Mutating a nanobody against a bacterial phosphomevalonate dehydratase small subunit-like protein

The target is a bacterial phosphomevalonate dehydratase small subunit-like domain-containing protein.

Target sequence: MSDKILIKGRGALGGKAEGRAMVCPESIQGWAGIDDETGEIIEQGHSLEGKSINDAVVILPGSKGSNGWSCHFHATKIKGTHPAAWIFTKVDSRAGVAIAVEDIPAVTDLDQDPFELINTGDWVKVDGDRGIVEVIPHDKK

Starting nanobody, numbered sequentially rather than by an antibody scheme: QLQLVESGGGLVQAGGSMRLSCAASRNDDSFLKGWHRQAPGKQRELVAKIGPRWREYADSVKGRFTISRDNTKNTVYLQMNSLKVEDTAVYYCAAREPFEPSGYWGQGTQVTVSS

Here is the predicted structure of the unmutated complex.
Amino acid sequence: MSDKILIKGRGALGGKAEGRAMVCPESIQGWAGIDDETGEIIEQGHSLEGKSINDAVVILPGSKGSNGWSCHFHATKIKGTHPAAWIFTKVDSRAGVAIAVEDIPAVTDLDQDPFELINTGDWVKVDGDRGIVEVIPHDKK
Amino acid sequence: QLQLVESGGGLVQAGGSMRLSCAASRNDDSFLKGWHRQAPGKQRELVAKIGPRWREYADSVKGRFTISRDNTKNTVYLQMNSLKVEDTAVYYCAAREPFEPSGYWGQGTQVTVSS
């Protein structure tokens, strides 16, 4: 029997990716919040300060802060420190621009709460063409 | 703390094959591992990455290079086939823990492809 969890949503950008989940219930600040050279979260006081988004499947509620949010995440694409995929619970206008300029698979409008079902470290497969998120929970033992 | 040691480099004729090895001083299957190369006068570039269930290749090596690993030996391999003079470079092994902004690099091994 498989212990996989399947969550359906809406594809925001097509393509397929997979990686370790980084569950981010508070979004990441763009300006002075991310180091594009490493993908490191440098936002002071963020619960994931010091961790890198690079190659992670990042789950977050949307954008945060100023209208320039997408530019800071576009810089991670240019430097090659971007996530493997995005899972947004809601795509606001700034997040929408970031999805477009990063050009990596993204899913949103999930039919189940990803913050309830996904833990940091879980293996997650994202299908942006079908709007499907498959979660393979990590063994906590 | 983690040490990475590349081996298997050397001189090879164009069209030939070579396998590089990267032995790690300890193993953790969660590490994101890969090969990079730096040709004379050029920036270091990604060649291949390997995760638990996926592999990724630079466009310039797709179809010719294969990354693999043997977790029982803490070793990652790069099989290089149909080698070209343009593949001449120092090849570096790299490893990074998930969510860490930095990782570990080997000392490099020279690959020279002669025509």

Every structure and every effect on binding described here comes from computation, not from experiment.

The first candidate carries F99S in the binder's CDR3. F99 lies against target R20, A21, M22, K51, A56, T120 and G121, and its backbone hydrogen-bonds to that of target S52. Compared with the starting nanobody, which serves as the working design, F99S produces far looser predicted binding. The variant cannot be placed reliably on the target, but serine is probably too small and polar to cover the surface that the ring buries.

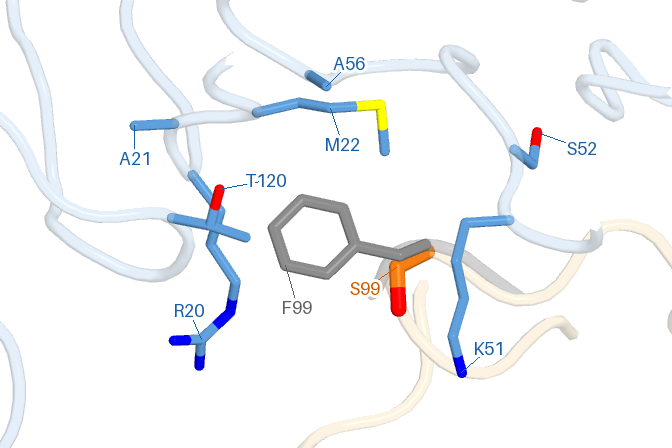
F99S beside target R20, M22, K51 and S52, with the old side chain in gray, the new one in orange and target residues in blue. In every panel, a dashed line is a polar contact in that particular model; the discussion ignores those that don't recur across predictions.

F99V replaces the same ring, which rests on target A21, M22 and their neighbors, with a branched hydrocarbon. According to the prediction, this makes the binder much worse at holding the target. No dependable pose emerges, though the result suggests that hydrophobicity is insufficient without the reach and flat face of phenylalanine.

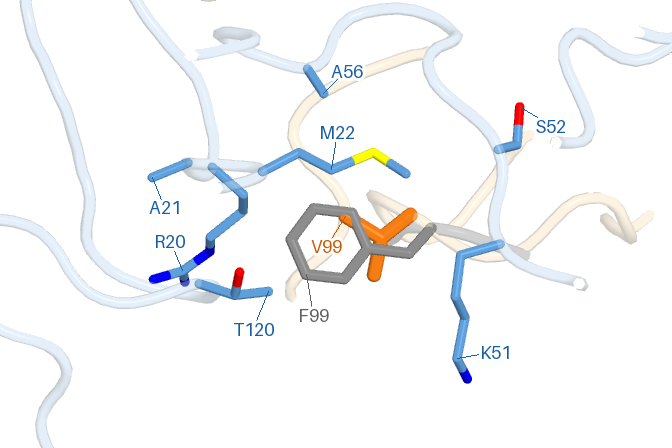
F99V with target residues including A21, M22 and A56.

R96D reverses a charge in CDR3. Binder R96 forms a salt bridge with target D55, leans on target N54 and hydrogen-bonds to the N54 backbone. The R96D variant is predicted to bind the target far worse. Its contacts are uncertain, but a short, negative side chain would presumably lose the hydrogen bond and turn attraction to D55 into repulsion.

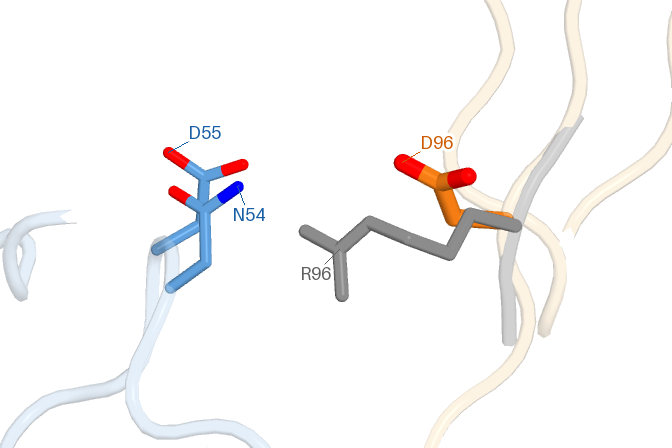
R96D laid onto the working design's pose, beside target N54 and D55.

R96Y offers target N54 and D55 a neutral aromatic side chain in place of the arginine. Predicted binding under R96Y is impaired. The model does not settle on a bound arrangement. Tyrosine can pack and donate a hydrogen bond, so the missing positive charge is a likely cause.

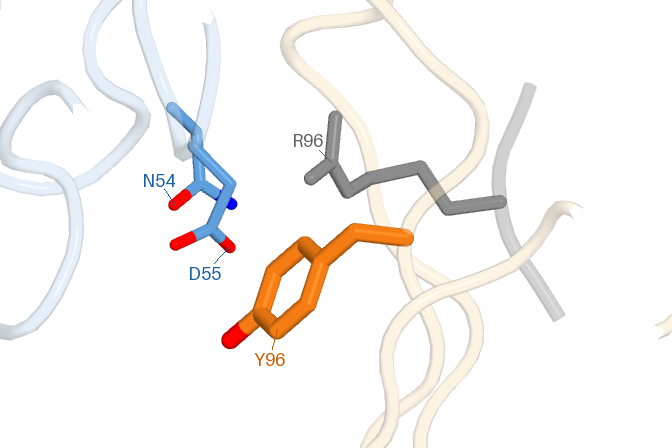
R96Y near target N54 and D55.

The next candidate, E100R, alters the CDR3 glutamate that pairs with target K51. Relative to the working design, it produces looser binding in the model. The new geometry is unresolved, but the simplest reading is that a salt bridge gives way to two neighboring positive charges.

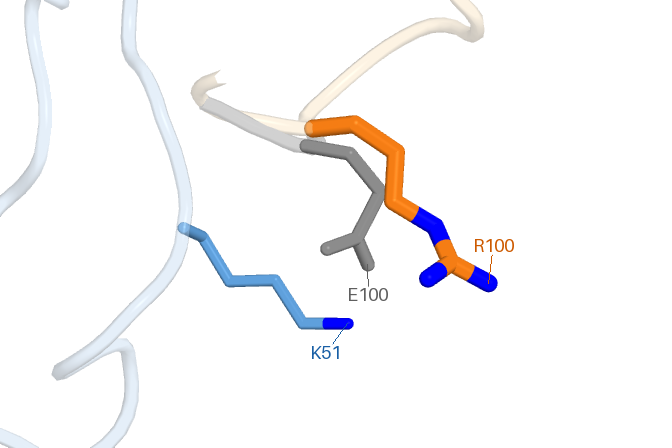
E100R with target K51.

F99P puts proline where the binder's phenylalanine covers the patch around target M22 and makes a backbone hydrogen bond with target S52. The prediction is that the binder becomes far worse at holding the target, and it yields no trustworthy pose. Like serine and valine, proline probably cannot fill the space of the aromatic ring, and it may also distort the backbone.

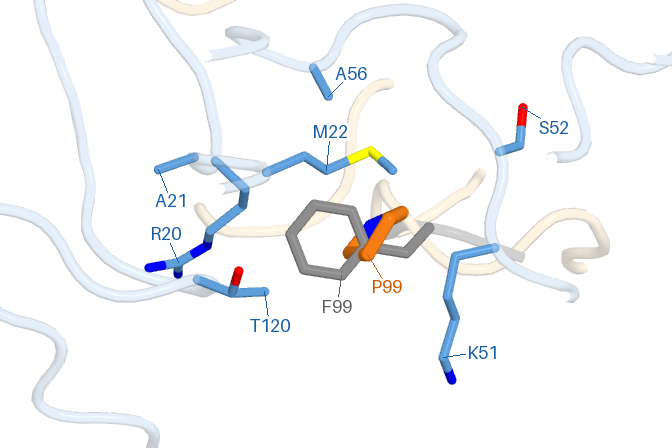
F99P among target residues including R20, M22 and S52.

In CDR2, K49N replaces a lysine that, like binder R96, forms a salt bridge with target D55. The K49N variant is expected to bind the target worse. Where the asparagine sits is unclear, but it is shorter and uncharged, which suggests that D55 is best served by both positive partners.

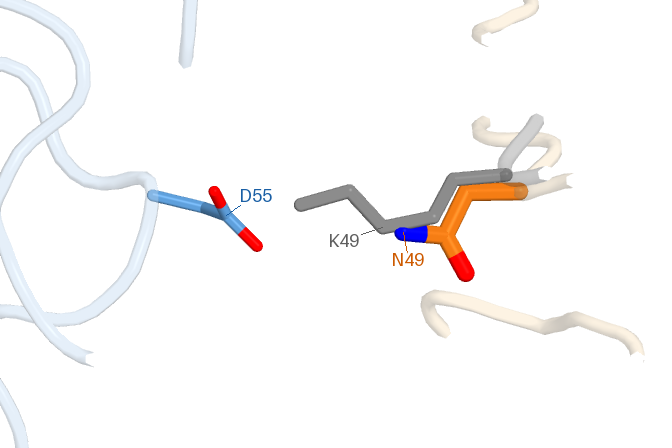
K49N next to target D55.

P101E changes the CDR3 proline that rests against target E40 and S52. Computed binding under this mutation is severely impaired. No reliable structure shows why. Losing proline's ring may loosen the loop that presents binder F99 and E100, and a negative charge near target E40 could add to the cost.

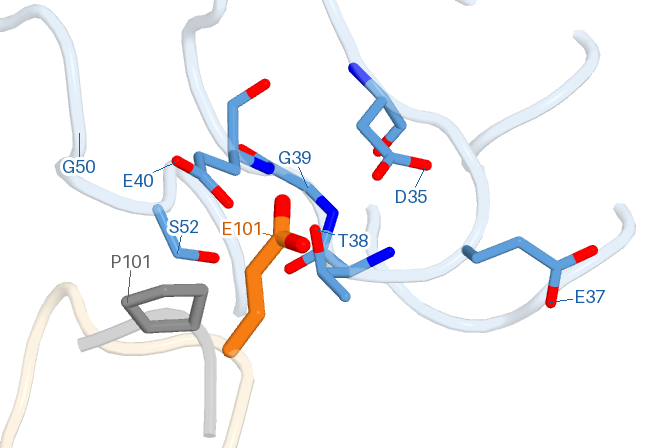
P101E laid onto the working design's pose, with target residues including E37, T38, E40 and S52.

With the starting sequence still the working design, L32I alters a CDR1 leucine that only grazes target D55. The mutation produces tighter predicted binding and is carried forward. I32 now packs against D55, although that contact need not be the cause. Isoleucine branches at its beta carbon, next to the backbone, and may help to steady the local conformation.

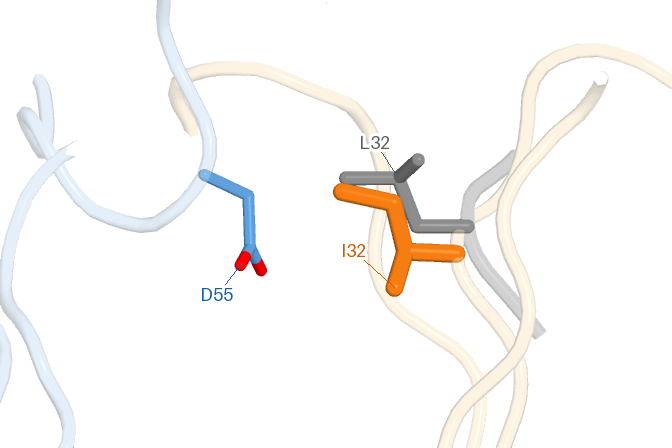
L32I beside target D55.

R96Y is now tried in the I32 background, again removing the arginine that engages target N54 and D55. According to the prediction, it leaves the binder much worse at holding the target than the new working design. The variant has no well-defined pose, and I32 apparently cannot make up for the lost charge pair.

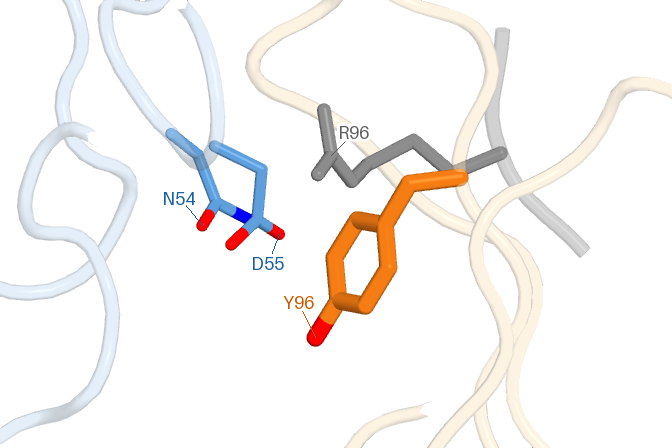
R96Y shown with target N54 and D55.

R96W brings the largest aromatic side chain to the position where arginine meets target N54 and D55. This variant binds the target far worse in the model, and its contacts cannot be assigned with confidence. Taken with aspartate and tyrosine, tryptophan suggests that the site needs a long, positive side chain and that bulk is no substitute.

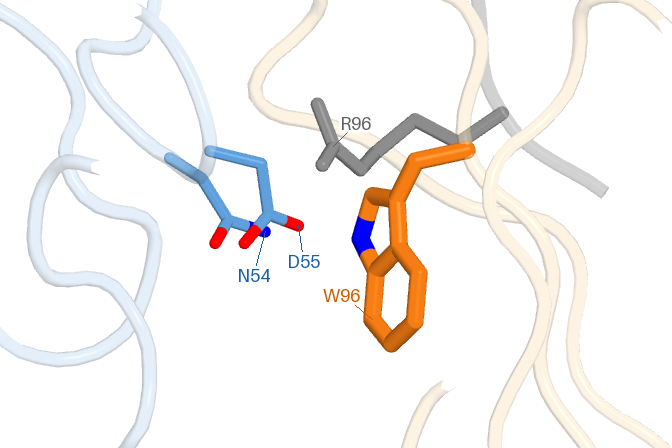
R96W beside target N54 and D55.

P101T exchanges the binder proline lying on target E40 and S52 for a small, neutral residue. Predicted binding under P101T is greatly impaired. T101 touches target T38 and E40 but no longer S52, and binder R96 loses its hydrogen bond to the backbone of target N54. Since an uncharged replacement is costly too, proline's likely role is to hold CDR3 in shape, with effects that reach other residues in the loop.

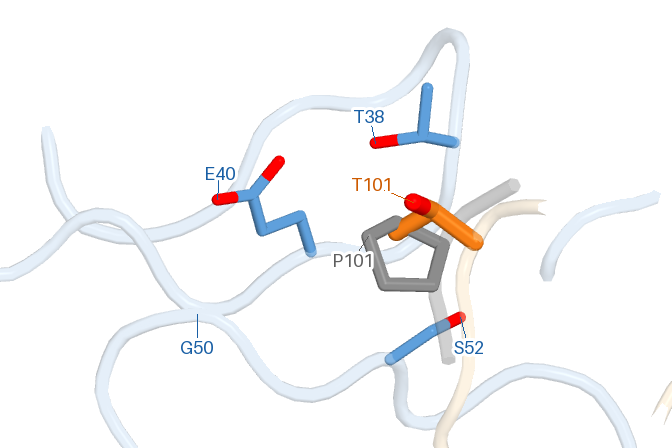
P101T with target T38, E40, G50 and S52.

I32T puts a smaller, polar residue in place of the binder isoleucine that packs against target D55. Compared with the working design, it produces roughly equivalent predicted binding, and I32 stays. T32 makes only glancing contact with D55, as leucine did, so that packing does not explain the results at this position. The beta branch shared by threonine and isoleucine is a more plausible reason.

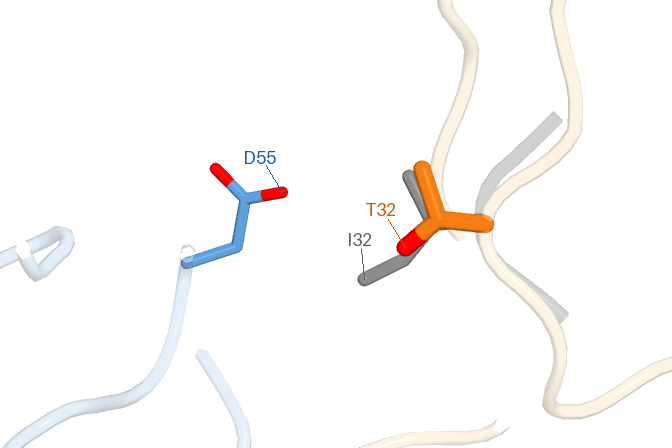
I32T near target D55.

P98H replaces the CDR3 proline that sits against target R20. According to the prediction, P98H makes the binder better at holding the target, and it joins L32I in the working design. H98 also rests on R20, so the contacts leave the gain unexplained. The imidazole ring may suit the flat end of the arginine, or the backbone may benefit from extra freedom just before binder F99.

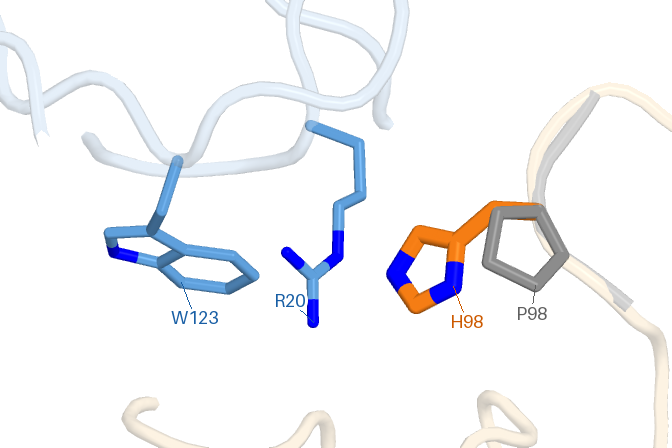
P98H with target R20 and W123.

S30D adds a negative charge to CDR1, at a serine that has no consistent contact with the target. The S30D variant is predicted to bind the target better, and the mutation is kept. D30 forms a salt bridge with target R20, while a salt bridge that the preceding working design makes between binder R53 and target E18 disappears. The new pair appears to be worth more than the one given up.

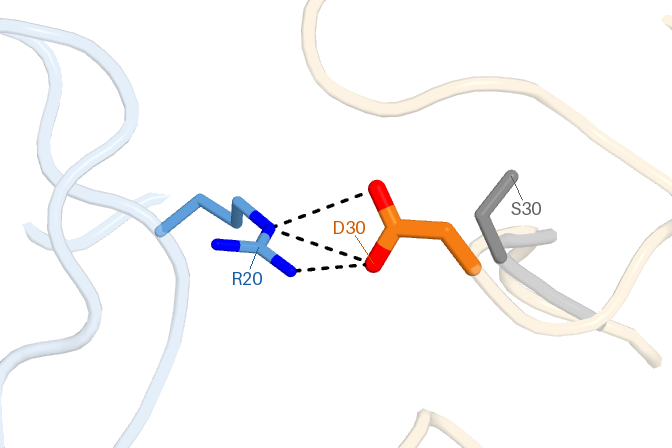
S30D beside target R20.

The best design overall is S30D/L32I/P98H. It is predicted to bind far better than the starting nanobody, and its interface is modelled with confidence.

Final sequence: QLQLVESGGGLVQAGGSMRLSCAASRNDDDFIKGWHRQAPGKQRELVAKIGPRWREYADSVKGRFTISRDNTKNTVYLQMNSLKVEDTAVYYCAAREHFEPSGYWGQGTQVTVSS

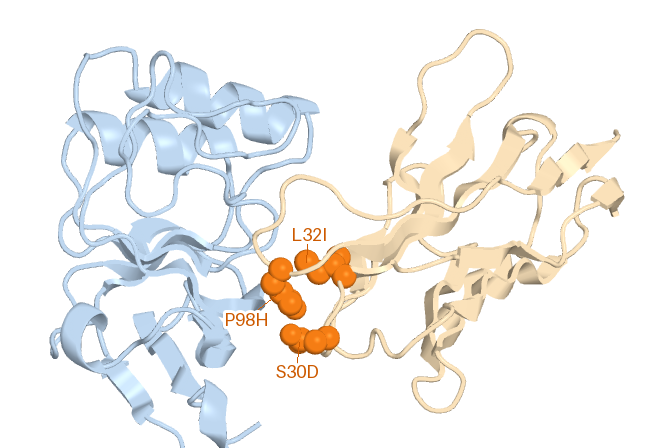
The whole final complex, with the target in pale blue, the binder in pale orange and the side chains that differ from the start as orange spheres.

For this target, the predictions favor a binder anchored by CDR3. Position 99 calls for a large aromatic side chain, here phenylalanine, spread over the patch around target A21, M22 and A56, with its backbone bonded to target S52. Proline is preferred at binder position 101, probably to shape the loop, whereas histidine does better than proline at 98. In CDR1, position 32 favors a beta-branched residue, with isoleucine and threonine about equal. Binder P52, R53 and W54 cover target W123 in both the starting and final designs, though no mutation tests their contribution.

Around that anchor, the predictions favor complementary charges: binder K49 and R96 against target D55, binder E100 against target K51, and binder D30 against target R20. The changes to avoid in the binder are shrinking F99, replacing P101, removing the positive charge at 49 or 96 even in exchange for aromatic bulk at 96, and making position 100 positive.